Side-chain replacements in a minibinder against a Pseudovibrio uracil-DNA glycosylase

A loop phenylalanine, set beside a proline, marked the binding site on the type-5 uracil-DNA glycosylase from Pseudovibrio. Leucines and acidic residues lay nearby, and the 63-residue minibinder faced them with its first and third helices. All structures and outcomes here were computed, and no measurement of affinity supports them.

Target sequence: MRELHPDWHNAPVLDFGPVDASLIVVGLAPGHKGGNRTGIPFFGDFSGEMLNGALTASGFASYKDVAAPELGIEPLDVRITNVVKCMPPKNAPKPAEIRSCRPFFLDSMLVSDQTRAVVAVGRTAHEELLKAFELKLKDYPFGHNRETQLTPFLRMFSSFHCSQYNVNTRRITAEQFTAVFMRVREYLNSL

Starting binder: MTEEELEASLRFLERLIERIDNPESKKKLRELAEEVKKSSKENEEEMTEGFRKFIRLFRKVRR

Modelled complex:
């Protein structure tokens, strides 16, 4: 008798957006009320509203209904994902769970030749991207607006997390978060 | 790219090769990785294209 309940090896919150998007946005794991509840990464909480605002302002997405932003976005040229897709939905991921998901996370980052930019939302996403691409953490310290070349064709743009706590404490503003995506747009246009 | 970023990228390609069991596939991937390394000293555009070719083949054969 065998029971595979929240089977973290292949039970993810699915990526949201086109496979061949120019930009990937990476969070750590589905939030309890956000991605875990809705099945769409970042959707359904404060951080998701901040992300949707930044993506629409920078042209990577459009609101489904401008008069009702809570209905979400259409991802035009962005794919949204998490480092851990096969986590139990209850809690933040443990280090061992992150390690076991790393090969799957890496594969999702390599699925398309069209993707040239990735935004790491928060320190853990930044560090896990470095680990997946064999870069030493000490050489690429986390910071807002930090740019790191992960491969010859993929550049990472790191951002403070767009959580309500960070916004309330003024660690980041909506304008500063949006500016990360404006910088990504500038970079993509230069290619 | 910095020399350090290039070295990291080459280590990354070697890690991907380690995931492949088929010896013919490994050999082809190693040849592409050598082309990336050689091109990195002369032509950044060729290096980037070589890296893409590597990733395309890796995706095909890792199944």
């Amino acid at each position: 008798m065998r029971e595979l309940h929240p089977d973290w090896h292949n039970a993810p919150v699915l990526d949201f957006g086109p496979v061949d998007a120019s930009l990937i946005v990476v969070g750590l794991a589905p939030g309890h009320k956000g991605g875990n509840r809705t099945g769409i990464p970042f959707f359904g909480d404060f951080s998701g509203e901040m992300l949707n605002g930044a993506l629409t302002a920078s042209g990577f997405a459009s609101y489904k209904d401008v008069a009702a932003p809570e209905l979400g976005i259409e991802p035009l040229d962005v794919r949204i994902t998490n480092v851990v897709k096969c986590m139990p939905p209850k809690n933040a991921p443990k280090p061992a769970e992150i390690r076991s998901c790393r090969p799957f996370f890496l594969d999702s980052m390599l699925v398309s030749d069209q993707t040239r930019a990735v935004v790491a939302v928060g320190r853990t996403a930044h560090e896990e991207l470095l680990k997946a691409f064999e870069l030493k953490l000490k050489d690429y310290p986390f910071g807002h607006n930090r740019e790191t070349q992960l491969t010859p064709f993929l550049r990472m743009f790191s951002s403070f997390h767009c959580s309500q706590y960070n916004v309330n404490t003024r660690r980041i503003t909506a304008e500063q978060f949006t500016a990360v995506f404006m910088r990504v747009r500038e970079y993509l246009n230069s290619l | 790219m910095t020399e350090e970023e290039l070295e990291a990228s080459l280590r990354f390609l070697e890690r991907l090769i380690e995931r492949i069991d088929n010896p013919e596939s490994k050999k082809k991937l190693r040849e592409l990785a050598e082309e990336v390394k050689k091109s990195s000293k002369e032509n950044e555009e060729e290096m980037t294209e070589g890296f893409r070719k590597f990733i395309r083949l890796f995706r095909k054969v890792r199944r």

Each variant was compared with the parent sequence, the best design up to that point. Replaced residues always belong to the binder, and the residues they contact to the target.

M1W replaced the N-terminal methionine, which lay against target Q149, T151 and P152. The variant came out behind in the prediction. Tryptophan kept T151 and P152 but lost Q149, perhaps because a rigid ring followed this surface less well than a flexible chain.

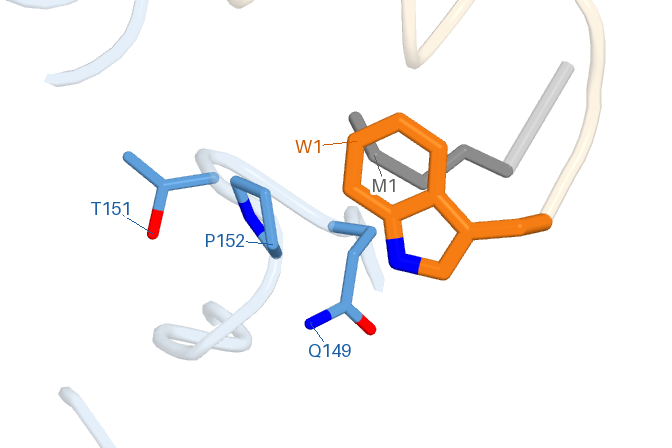
M1W beside target Q149, T151 and P152, with the old side chain gray, the new one orange and target residues blue. Dashes in these pictures mark polar contacts in a single prediction; the text follows the consensus of the predictions, so the two can differ.

F12I changed a helix 1 residue that contacted target L106, L110, F133 and E134. The prediction put it far ahead, and it became the parent sequence. Isoleucine gave up L110, while binder E5 gained a hydrogen bond to Y140 and binder S9 one to the L150 backbone. Binder R59 lost its hydrogen bond to the L110 backbone. A smaller hydrophobic side chain probably let helix 1 settle more favorably.

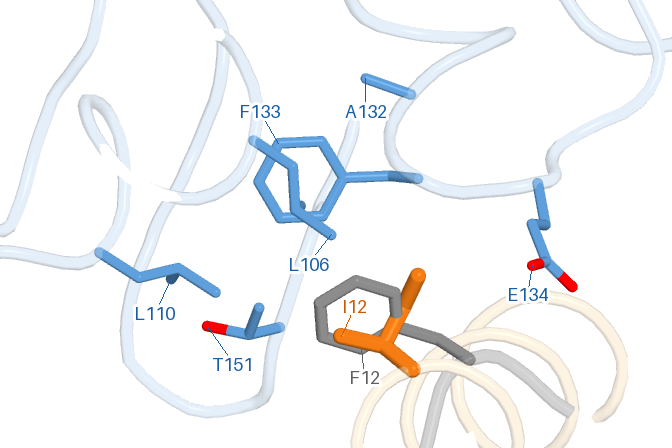
F12I among target L106, L110, F133 and E134.

The next variant combined E5S, F51Q and F58N. E5 had contacted Y140 and Q149, F51 had rested on T151, P152 and F153, and F58 had only grazed D107. It came out far behind, with no reliable binding pose. Losing the aromatic ring at position 51 was a plausible cause, though the replacements were not separated.

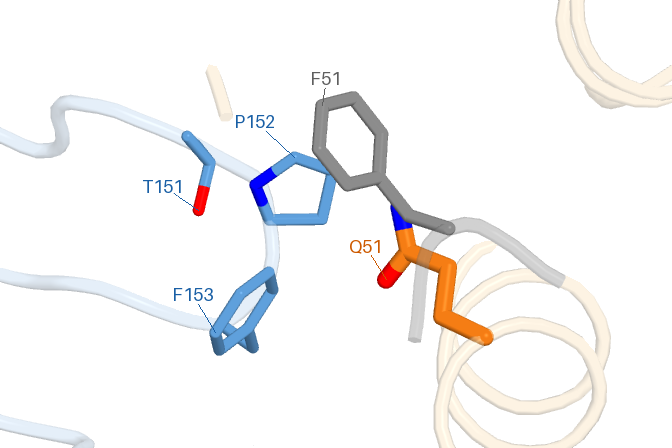
F51Q, overlaid on the parent pose, near target T151, P152 and F153.

E4Y, F51M and I55R altered the glutamate beside target D139 and Y140, the ring on the P152 loop, and the isoleucine against L110 and F153. This set fell far behind in the prediction and could not be placed with confidence. Arginine at position 55 may have forced a charge into a hydrophobic contact, but the other replacements could also have contributed.

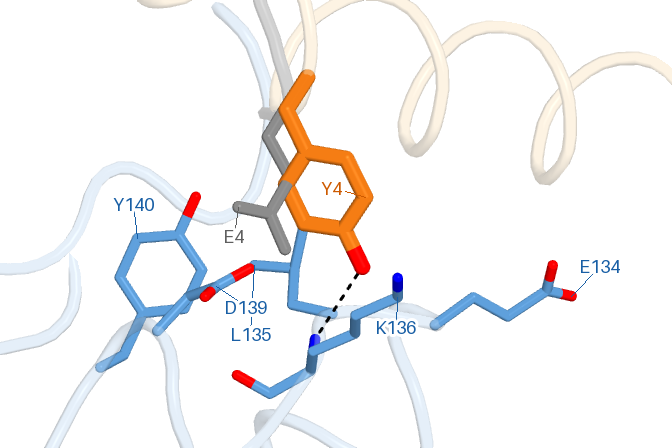
E4Y near target L135, D139 and Y140.

A8I, R19H and R52H were made together. A8 had touched L135, R19 had paired with D107, and R52 had bonded to D113 while lying against F153. The variant finished far behind, its pose uncertain. Shorter, mostly neutral histidines would be poor substitutes in the salt bridges, and isoleucine may have crowded L135.

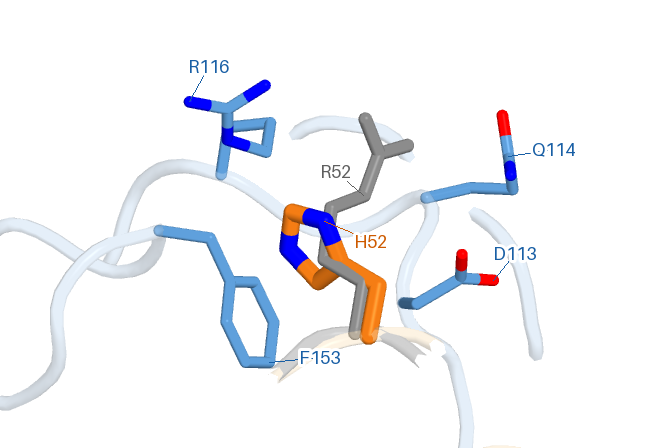
R52H, overlaid on the parent pose, near target D113, R116 and F153.

E34D shortened a helix 2 side chain that had no consistent contact with the target. The prediction was about level with the parent sequence, which was retained. Aspartate likewise stayed clear of the interface and preserved the charge.

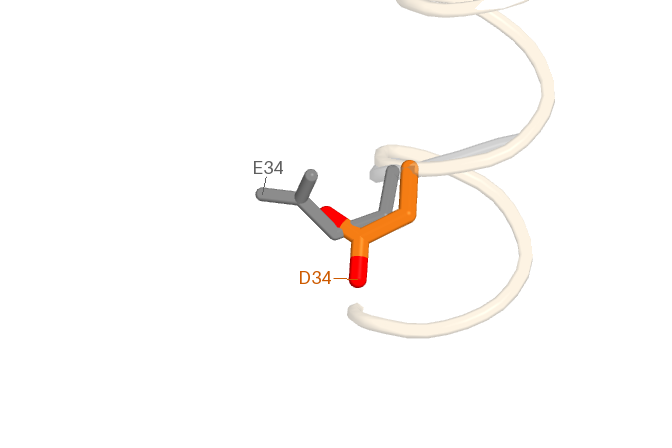
E34D, with no target residue close enough to be drawn.

S9T, R11Q and R56L affected the serine bonded to the L150 backbone, the arginine holding both the backbone and carboxylate of E134, and an arginine paired with D113. Together they came out far behind. Threonine touched P152 instead, glutamine scarcely reached E134, and leucine met D113 without a salt bridge. Any of these lost polar interactions could have mattered.

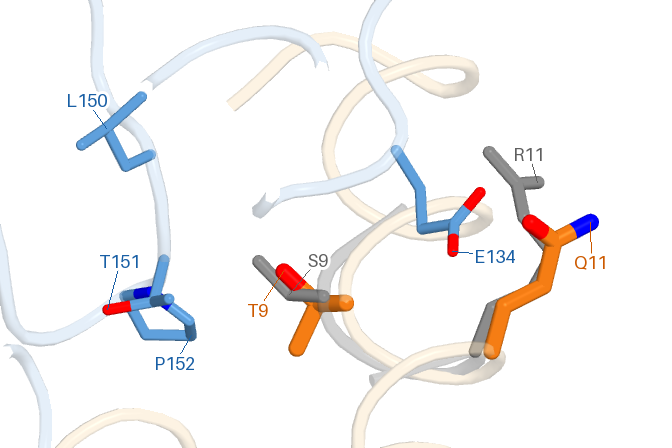
S9T and R11Q near target E134, L150 and P152.

In another variant, R15K, L16F and R63Y replaced an arginine paired with E134, a leucine at the fringe of L106, D107 and L110, and the terminal arginine, which brushed F104. The prediction placed it far behind and gave no dependable pose. Lysine kept the charge but may have paired less well, and phenylalanine may have been too bulky.

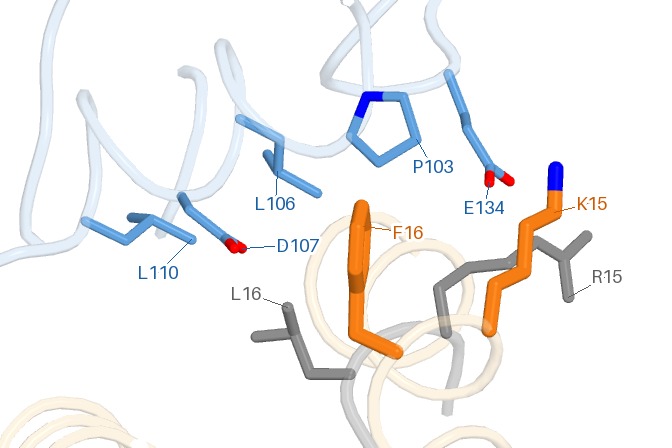
R15K and L16F, overlaid on the parent pose, near target L106, D107, L110 and E134.

M47L exchanged a helix 3 residue that lay against P152. It came out roughly even and was not carried forward. Leucine kept the proline contact, suggesting that either hydrophobic side chain sufficed. Binder E4 also lost its contacts with D139 and Y140, at no evident net cost.

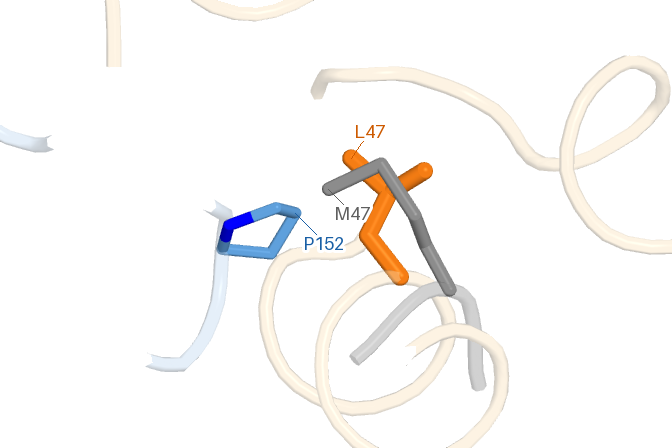
M47L beside target P152.

R11Q was then made alone, replacing the arginine that engaged the E134 backbone and side chain. This variant ended far behind in the prediction. Glutamine made only marginal contact with E134, and binder I12 lost L106, although binder A8 now touched E134. The length and charge of arginine apparently anchored helix 1, and their loss could by itself explain the earlier result with S9T and R56L.

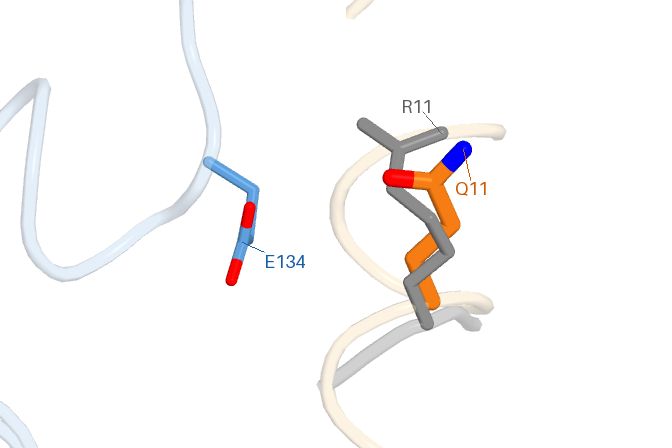
R11Q beside target E134.

S9L, F51S and R52H changed the residues contacting the L150 backbone, the P152 loop and D113, respectively. The combination came out far behind, and its placement was unresolved. Leucine could not supply the serine's side-chain hydrogen bond, and serine would cover little of the loop, but individual effects remained unknown.

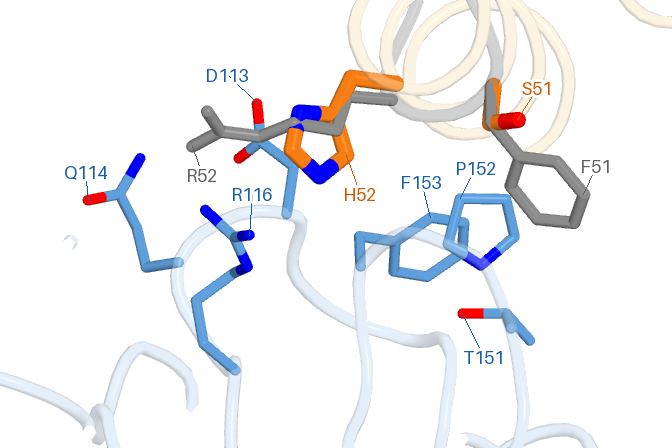
F51S and R52H near target D113, P152 and F153.

T48W enlarged a helix 3 residue that sat against P152 and F153. The prediction left it far behind the parent sequence, without a trustworthy pose. The indole ring was probably too large for the space between the helix and this loop.

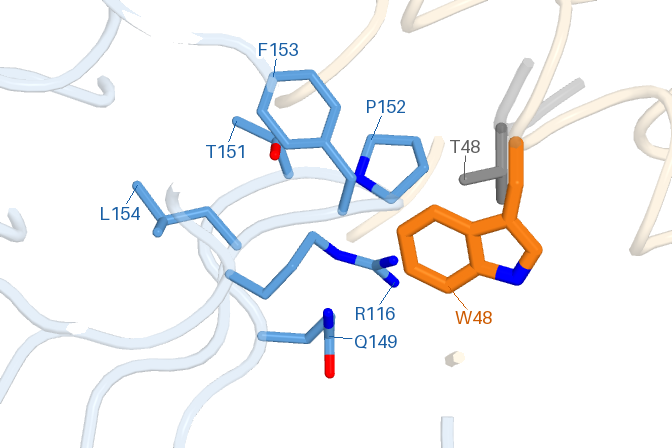
T48W near target T151, P152 and F153.

A8S, R19I and T48L replaced the alanine on L135, the arginine paired with D107, and the threonine on P152 and F153. This variant came out far behind. Serine added a hydrogen bond to the E134 backbone, leucine kept both loop contacts, and isoleucine touched P103 instead of D107. Binder R52 also lost its hydrogen bond to the D113 backbone. The missing salt bridge or the extra bulk at position 48 may have outweighed the gains.

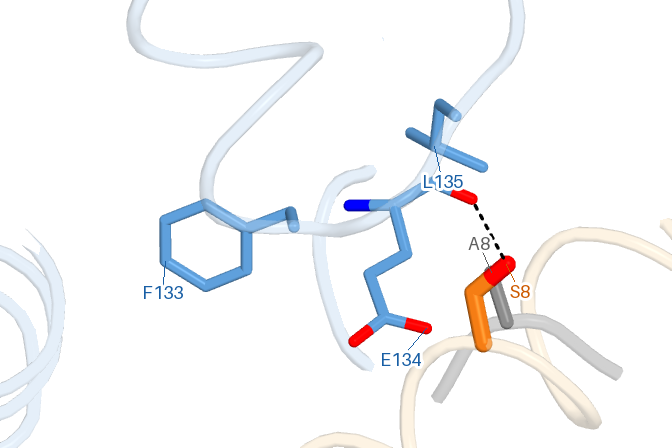
A8S beside target F133, E134 and L135.

R11Y, L16A and R56A removed arginines paired with E134 and D113 and trimmed the leucine bordering L106, D107 and L110. Predicted binding fell far behind, and no convincing pose emerged. The result was consistent with a need for arginine at position 11, although the accompanying replacements prevented a firm assignment.

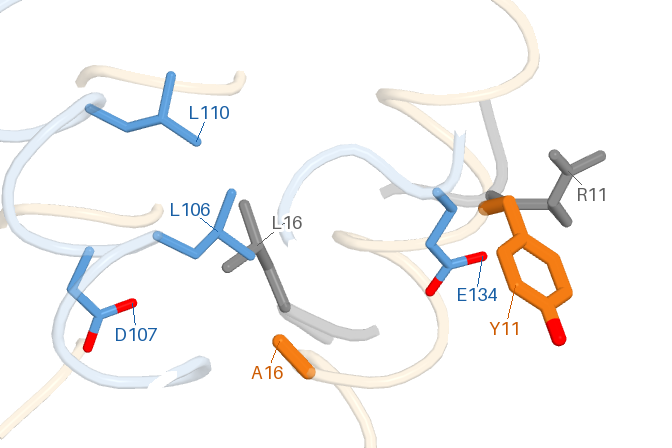
R11Y and L16A, overlaid on the parent pose, near target L106, D107, L110 and E134.

E4K, I12L and F51Y changed the glutamate near the like-charged D139, the isoleucine on L106, F133 and E134, and the ring on T151, P152 and F153. The variant came out ahead in the prediction and became the parent sequence. Lysine formed a salt bridge with D139, while leucine and tyrosine kept their predecessors' partners. Binder T2 took over the hydrogen bond to Y140 from E5, which bonded to the Q149 backbone, and binder S9 lost its bond to L150. Turning repulsion into attraction was a likely benefit, but no replacement was tested alone.

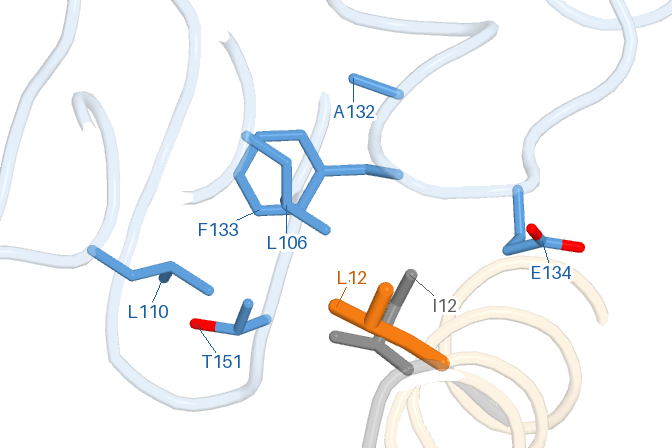
I12L among target L106, L110, F133 and E134.

That variant was the best overall, with a confidently modelled interface and a prediction far ahead of the start. Its net replacements were E4K, F12L and F51Y.

Final binder: MTEKELEASLRLLERLIERIDNPESKKKLRELAEEVKKSSKENEEEMTEGYRKFIRLFRKVRR

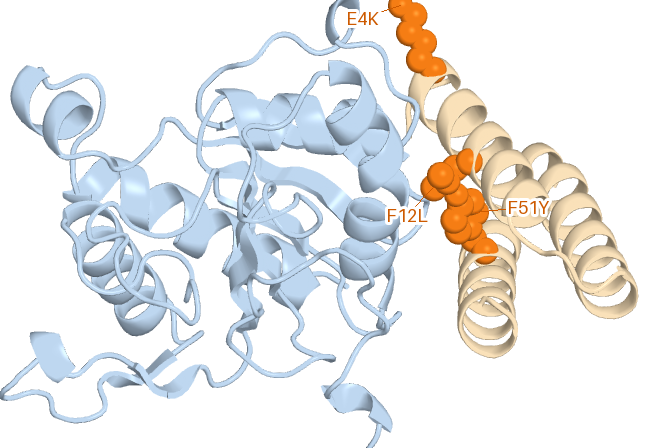
The final complex, with the target pale blue, the binder pale orange and side chains differing from the start as orange spheres.

The predictions favored hydrophobic contacts bordered by positive charges. The clearest preferences were for an aliphatic side chain rather than phenylalanine at binder position 12, against target L106 and F133, and for arginine at position 11, against target E134. Around target P152 and F153, the best design used an aromatic ring at binder position 51, a compact threonine at 48 and isoleucine at 55, while position 47 tolerated methionine or leucine. It also paired binder K4 with target D139, R15 with E134, R19 and R62 with D107, and R52 and R56 with D113. Apart from positions 47 and 48, support for these choices came from combined replacements or contacts alone. The predictions argued against tryptophan at positions 1 and 48 and, less directly, against removing the salt-bridging arginines or the ring at position 51.